Scientist: The target is Co-chaperone DjlA N-terminal domain-containing protein.

Target sequence: MALWDRIKESAQAMQSQLEAKKNDLKSGAFRDASMAMCALVAAADGNIDPEERRKVAQLIATNEVLQNFPADDLRARFEANCDKLTADFDFGKVSILQEVAKAKKKPAEARAVIQIGIVIGGADGDFDKDEQAVVREACYTLGLPPHEFDL

Starting nanobody, numbered sequentially: QVQLQESGGGLVQAGGSLRLSCTTSGFTFSSYILSWFRQAPGEEREFVGAILGSDGATDYADSVKGRFTISRDNAKNTFYLQMNSLKTEDTAVYYCAAGGMYSKHYGKPEQEDYWGQGTQVTVSS

Predicted complex (target, then binder):
């Protein structure tokens, strides 16, 4: 099996695991942490370009777990997080990681937030070093070992 | 502290064989793509091949396919480059590296998280 096919299978497994827990993923804490995670991945290199914004918009529109929430609400929350990151990346990042931390209390929610980060970053293989680093940082914020997610 | 250390480099005649080792510490071996690169004088660092730490799936540069084999020993946190049918153009400093699993950008030096110090391989005619 080609190495790239194995990488894609690992990312697809994250989406499958996330979908299996869909009915447990309806809280405001999970909603907020997920949109924070998306903003961190989109801004991982210090910039948020239109392509990164479109990628998140498509995830919100098509991801079965995120369809637990109104799409306009998710998009507004994502953009508010992005605004904090573009205003001052260092201080904004502290605020956004606090949003991620909202999911820490419930392990199923915490794991799902990391899986959202991998899905948004990894599905088409554009999940680069900087993006993976911010998802690893979110793992530490949530008290999760990165290796549980092949990070 | 993460460390990668190459060993096994040296001088070998064309047509010969050599086996490099990369011993690692400070990260979860099975969660990474483990790669070999090489660099000849005046050239950019070139991808040689990679192995997935979790299950051993591999990929190789076209220039070494069929001659080089990458393997791993998870118990020792070590991976290897077996080089057979060596040619003078294989002369280079060989580096091991580790990078994140989810990227199709494996094989790009700027995408690797950690690097070894390098070991010289010299193939004489």
């Amino acid at each position: 099996m080609a190495l790239w096919d194995r990488i894609k299978e690992s990312a697809q497994a994250m989406q499958s695991q996330l979908e299996a827990k869909k009915n447990d993923l309806k809280s405001g804490a999970f909603r907020d942490a997920s949109m924070a995670m998306c903003a961190l991945v989109a801004a991982a290199d210090g910039n948020i370009d239109p392509e990164e914004r479109r990628k998140v918009a498509q995830l919100i529109a098509t991801n079965e777990v995120l369809q637990n929430f109104p799409a306009d609400d998710l998009r507004a929350r994502f953009e508010a997080n992005c605004d904090k990151l573009t205003a001052d990346f260092d201080f904004g990042k502290v605020s956004i990681l606090q949003e991620v931390a909202k999911a820490k209390k419930k392990p199923a929610e915490a794991r799902a937030v990391i899986q959202i980060g991998i899905v948004i970053g990894g599905a088409d293989g554009d999940f680069d070093k900087d993006e993976q680093a911010v998802v690893r940082e979110a793992c530490y914020t949530l008290g999760l070992p990165p290796h549980e997610f092949d990070l | 502290q993460v460390q990668l250390q190459e060993s096994g480099g040296g001088l070998v005649q064309a047509g010969g064989s050599l086996r490099l080792s990369c011993t690692t510490s400070g990260f979860t071996f099975s969660s990474y793509i483990l790669s070999w690169f090489r660099q000849a004088p005046g050239e950019e660092r070139e991808f040689v091949g990679a192995i997935l730490g979790s299950d051993g799936a591999t990929d190789y540069a076209d220039s070494v396919k069929g001659r080089f084999t990458i393997s791993r020993d998870n118990a020792k946190n070590t991976f290897y480059l077996q080089m057979n049918s060596l040619k003078t153009e294989d002369t280079a400093v060989y580096y091991c590296a580790a990078g994140g699993m989810y990227s199709k950008h494996y094989g790009k030096p700027e995408q690797e998280d950690y690097w070894g110090q390098g070991t010289q391989v010299t193939v004489s005619s």

Colleague: All structures and binding outcomes here are computed predictions, not measurements.

Scientist: What does G56D+M101R do to the nanobody?

Colleague: It ranks better and becomes the current lead. In CDR3, M101 rests against target D150 and hydrogen-bonds through its backbone to target Q132. Arginine gives up that bond but adds a salt bridge to D150 and a hydrogen bond to target S10. Position 56 in CDR2 has no steady contact either way, so the charge pairing is the likelier cause, though it isn't isolated.

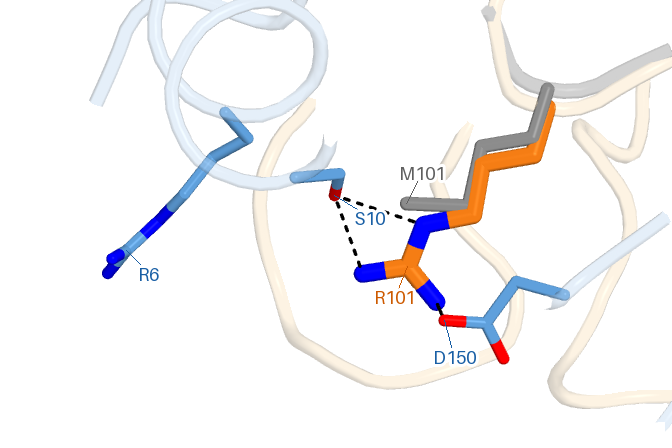
M101R near target R6, S10 and D150, with the old side chain gray, the new one orange and target residues blue. Dashes in these pictures mark polar contacts in a single prediction; some don't hold up in repeat predictions, and the text doesn't count them.

Scientist: And S31F, in CDR1?

Colleague: The predicted effect is negative. Phenylalanine keeps serine's contact with target D150 and reaches target H147, but binder T28 loses its own contact with H147. The ring may simply displace a neighbor.

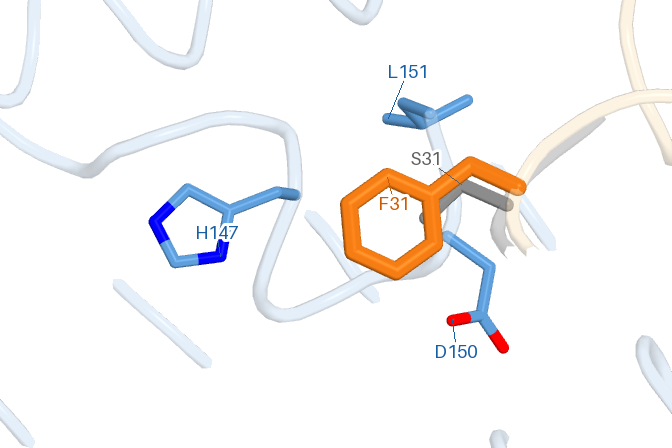
S31F beside target H147, D150 and L151.

Scientist: How does T58L+R101Y fare?

Colleague: It ranks worse. Tyrosine still hydrogen-bonds to target S10 and lies against target D150, but cannot form the salt bridge, which may be the cost. Binder position 58 only grazes the target's N-terminus with either side chain.

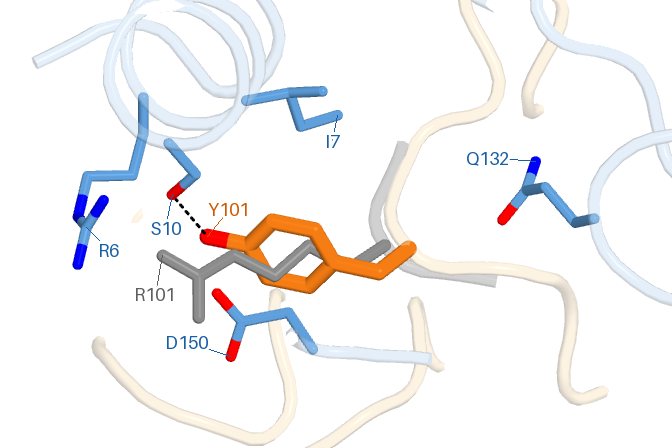
R101Y among target R6, I7, S10, Q132 and D150.

Scientist: What about G100T+H105P, both in CDR3?

Colleague: That ranks far worse. Threonine adds a hydrogen bond to target Q132 and contact with target L151, where glycine made little contact. Proline, however, loses histidine's hydrogen bond to target D126 and its packing against target D128. The salt bridge from binder D113 to target R136 also goes. Both changes restrict the backbone, so either could distort the loop.

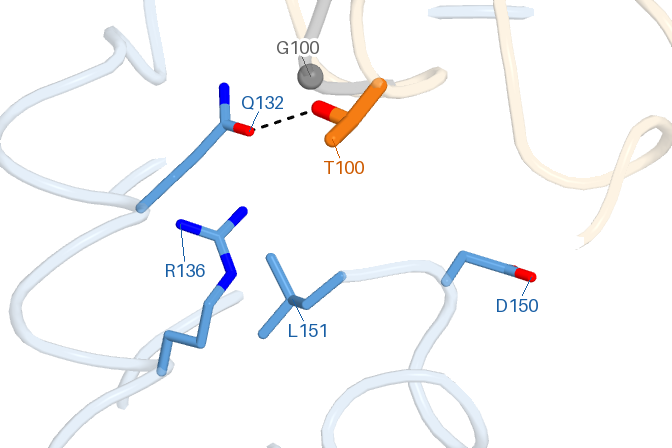
G100T with target Q132, R136, D150 and L151.

Scientist: What happens with T28A+E110P?

Colleague: The predicted effect is strongly negative. In the current lead, T28 in CDR1 leans on target H147 and E110 in CDR3 brushes target K129. The variant cannot be placed reliably on the target, so its contacts offer no explanation.

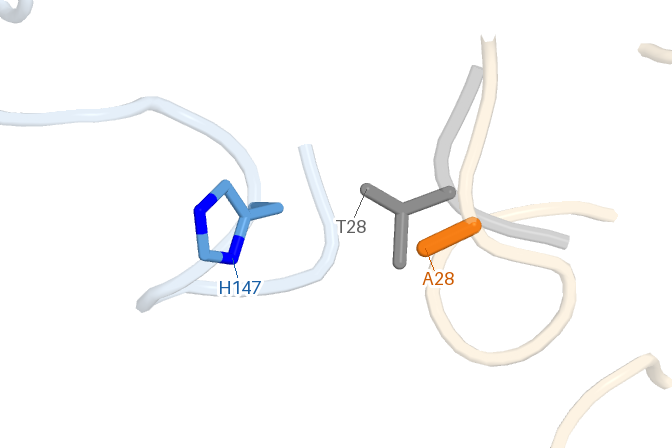
T28A near target H147, overlaid on the earlier design's pose.

Scientist: And R101K+E112Y?

Colleague: The ranking is about level, so the current lead stays. Lysine preserves the bonds to target S10 and D150, suggesting that either long, positive side chain suits this spot. Tyrosine loses the backbone hydrogen bond from binder position 112 to target K129, and binder D113 loses its salt bridge, with no evident net cost.

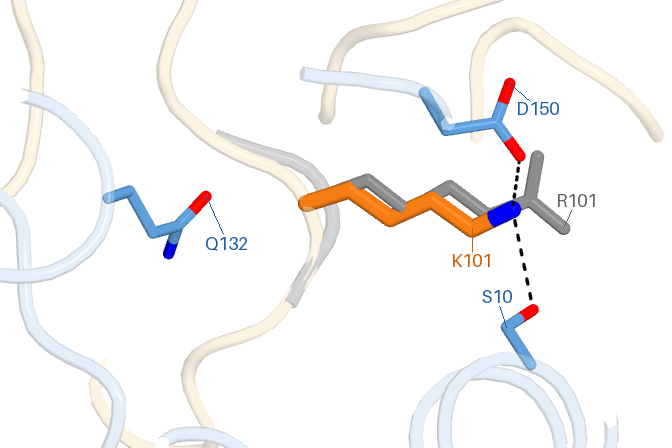
R101K beside target S10, Q132 and D150.

Scientist: What does Y106L do alone?

Colleague: It ranks worse. This CDR3 tyrosine covers L3 and I7 on a target helix, whereas leucine meets L3 and W4. Both side chains can pack against nonpolar groups, but the larger ring's reach to I7 seems useful.

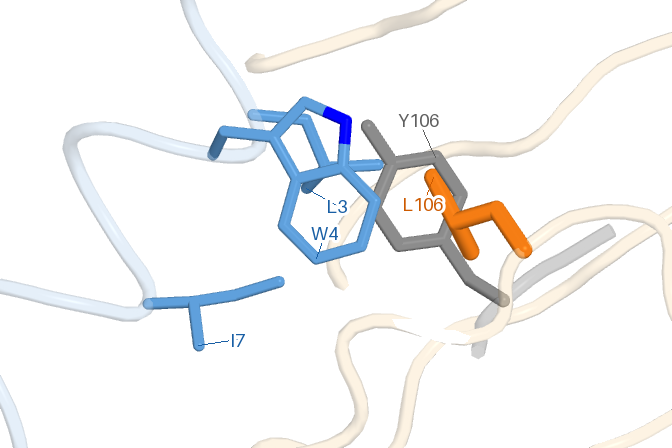
Y106L against target L3, W4 and I7.

Scientist: How about Y32R+I33V, in CDR1?

Colleague: The predicted effect is positive, and both changes join the current lead. The local contacts don't explain it: arginine puts a like charge near target R136, which tyrosine only brushed, and valine loosens isoleucine's packing against target I7. Elsewhere, binder T58 gains a backbone-to-backbone hydrogen bond with target L3, and binder R101's backbone bonds to target Q132. The nanobody may settle differently, but neither change can be credited alone.

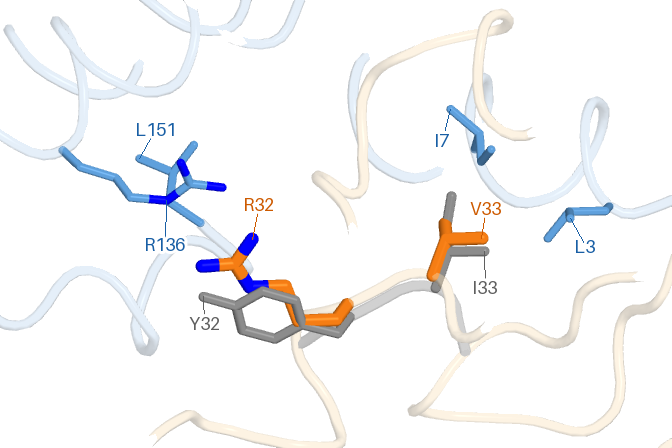
Y32R+I33V with target L3, I7, R136 and L151.

Scientist: What comes of R32Y+R101I?

Colleague: This step ranks far worse. Restoring tyrosine removes the like charge near target R136, but isoleucine merely rests against target D150, without the salt bridge or the bonds to target S10 and Q132. Binder T58 and H105 lose hydrogen bonds too. The polar losses at 101 plausibly matter, though the reversal at 32 may contribute.

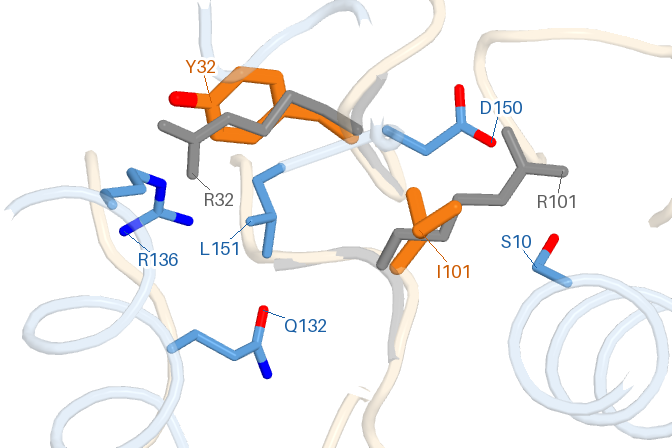
R32Y+R101I among target S10, Q132, R136, D150 and L151.

Scientist: And D59K, in CDR2?

Colleague: Its predicted effect is strongly negative. Aspartate sits against target L3, and with lysine there is no dependable model of the complex. The position looks sensitive, but a contact with leucine doesn't explain why reversing the charge costs so much.

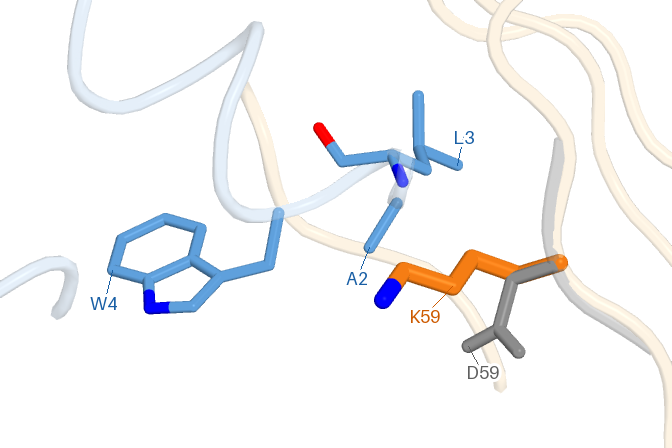
D59K near target A2, L3 and W4, overlaid on the earlier design's pose.

Scientist: Where does Y102F+Q111Y land?

Colleague: It ranks far worse. Phenylalanine keeps the ring's contacts with target S10, A11, I118, F127, D150 and L151, but lacks the hydroxyl and loses the hydrogen bond to the backbone of target F149. Further along CDR3, Y111 still meets target D128 but drops glutamine's bond to the backbone of target K129. Packing alone appears insufficient, though the two losses can't be separated.

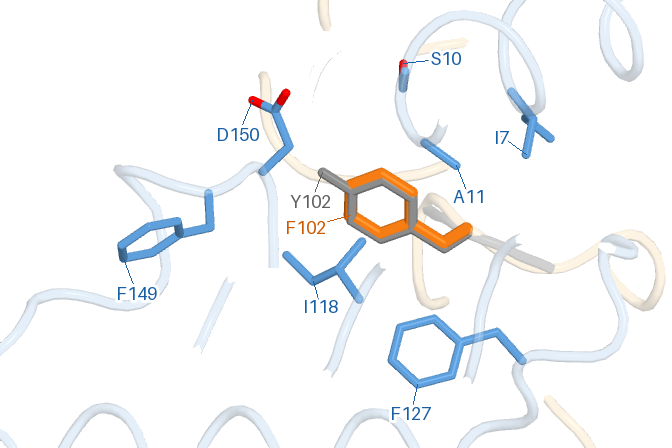
Y102F surrounded by target I7, S10, A11, I118, F127, F149 and D150.

Scientist: What about R101H+Q111D?

Colleague: The predicted effect is large and negative. Histidine bonds to the backbone of target D150 but, being mostly neutral, offers no salt bridge, and the bond to target S10 goes. Aspartate at 111 loses glutamine's contacts with target D128 and K129, perhaps because it is shorter and repelled by D128.

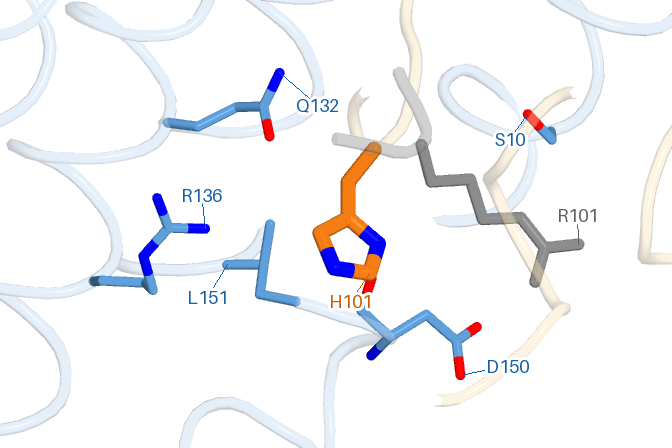
R101H with target S10, Q132, R136, D150 and L151.

Scientist: And R101Y+Y102T?

Colleague: That pair ranks far worse. Threonine only skims the target pocket that Y102 filled, and the bond to target F149 disappears. Y101 lies against target I7, S10 and D150 without arginine's polar bonds, while binder K104 and D113 lose their salt bridges. A ring at 101 apparently cannot stand in for one at 102.

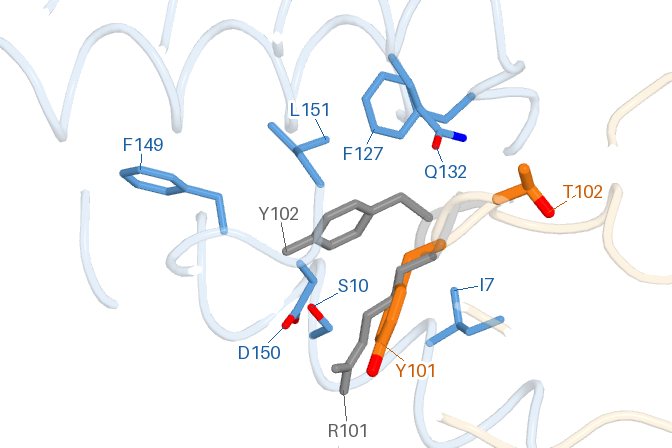
R101Y+Y102T among target I7, S10, F127, F149 and D150.

Scientist: What does S103T do?

Colleague: It ranks better and is carried into the current lead. Serine at this CDR3 position touches the target only lightly, while threonine hydrogen-bonds to the backbone of G125 in a target loop. Binder E110 also gains a backbone bond to target K129. Both side chains have a hydroxyl, so threonine's extra methyl may help by steadying the local geometry.

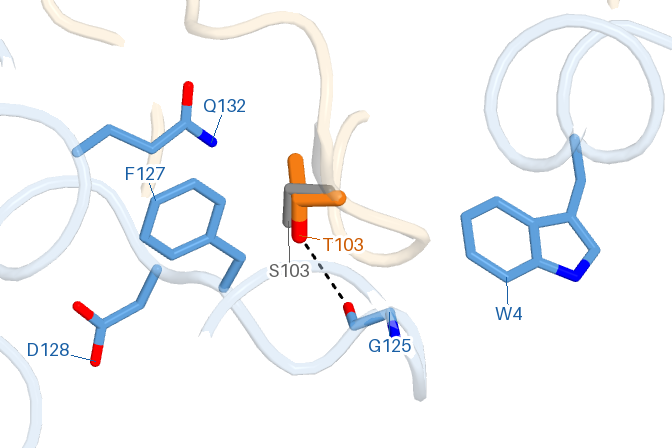
S103T beside target W4, G125, F127, D128 and Q132.

Scientist: How does T28Y+S31E compare?

Colleague: The predicted effect is negative. Tyrosine keeps the contact with target H147, and glutamate extends from target D150 to L151. Binder T103 gains a bond to target F127, but binder L52 leaves target R6 and binder E110 loses its new bond. Placing an acid beside D150 may be unfavorable.

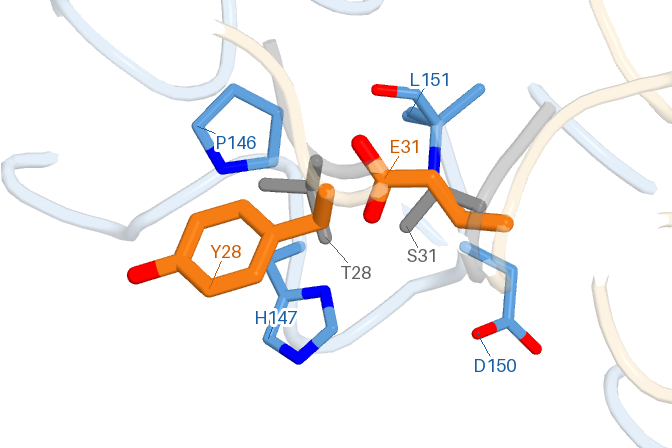
T28Y+S31E near target P146, H147, D150 and L151.

Scientist: And T103S+Q111Y?

Colleague: It ranks far worse. Serine gives up the bond to target G125. Tyrosine stays against target D128, but binder positions 110, 111 and 112 all lose their hydrogen bonds to target K129. Undoing S103T probably explains part of the drop, and the rest is consistent with a need for glutamine at 111.

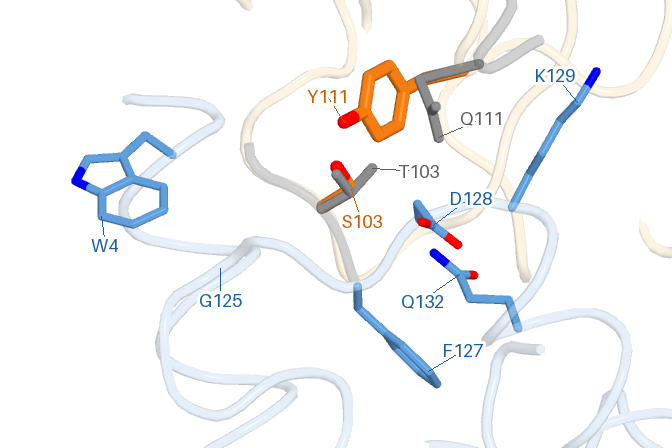
T103S+Q111Y with target G125, F127, D128 and K129.

Scientist: What happens with G100T+R101G?

Colleague: The predicted effect is strongly negative. Threonine again hydrogen-bonds to target Q132, but glycine at 101 loses arginine's bonds to target S10, Q132 and D150. The new bond seems a poor trade, and threonine may itself strain the loop.

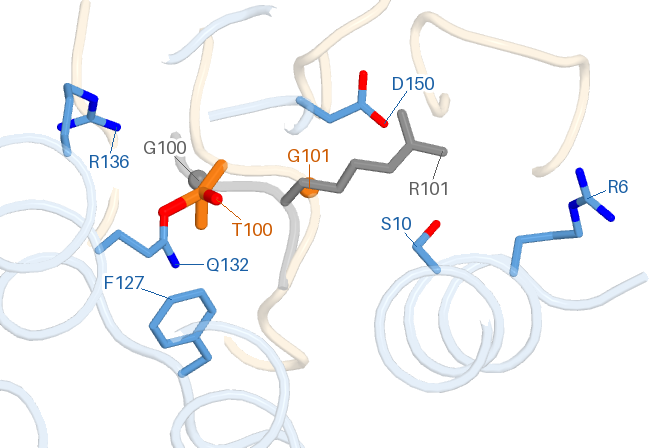
G100T+R101G among target S10, Q132, R136 and D150.

Scientist: What about S31N+A50F?

Colleague: This ranks far worse, with no trustworthy placement on the target. In the current lead, S31 touches target D150 and A50 in CDR2 just reaches target L3. A bulky ring at 50 might crowd its surroundings, but that is a guess.

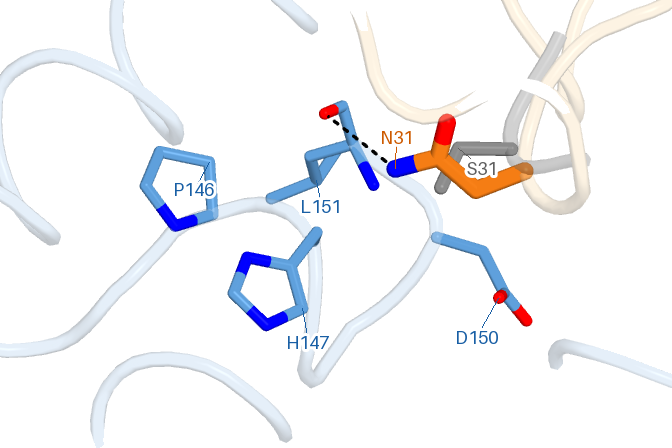
S31N near target P146, H147, D150 and L151, overlaid on the earlier design's pose.

Scientist: Which design is best overall?

Colleague: The one carrying Y32R+I33V+G56D+M101R+S103T. It ranks far better than the start, and its interface is predicted with confidence.

Its sequence: QVQLQESGGGLVQAGGSLRLSCTTSGFTFSSRVLSWFRQAPGEEREFVGAILGSDDATDYADSVKGRFTISRDNAKNTFYLQMNSLKTEDTAVYYCAAGGRYTKHYGKPEQEDYWGQGTQVTVSS

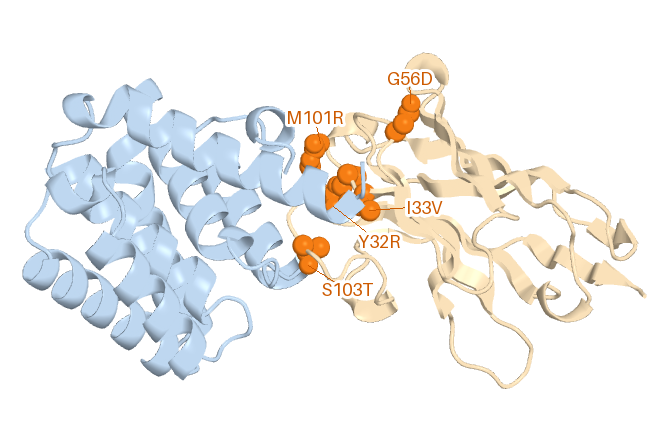
The whole final complex, with the target pale blue, the binder pale orange and side chains that differ from the start as orange spheres.

Scientist: So what does this target want from a binder?

Colleague: The predictions favor a CDR3 that combines packing with specific polar bonds. That means arginine or lysine at 101 for target D150 and S10, and tyrosine at 102 to fill the pocket by target I118 and F127 while bonding to F149. Threonine at 103 and glutamine at 111 bond to the target's backbone, binder K104 and H105 engage target D126, and binder D113 pairs with target R136. On the target's first helix, binder Y106 covers L3 and I7, while CDR2 supplies D55 for target R6 and D59 beside target L3.

They disfavor leucine at 106, lysine at 59 and phenylalanine at 31. With less certainty, because the changes come in pairs, they also argue against losing the positive charge at 101, replacing G100, Y102 or Q111, or putting proline at 105 or 110.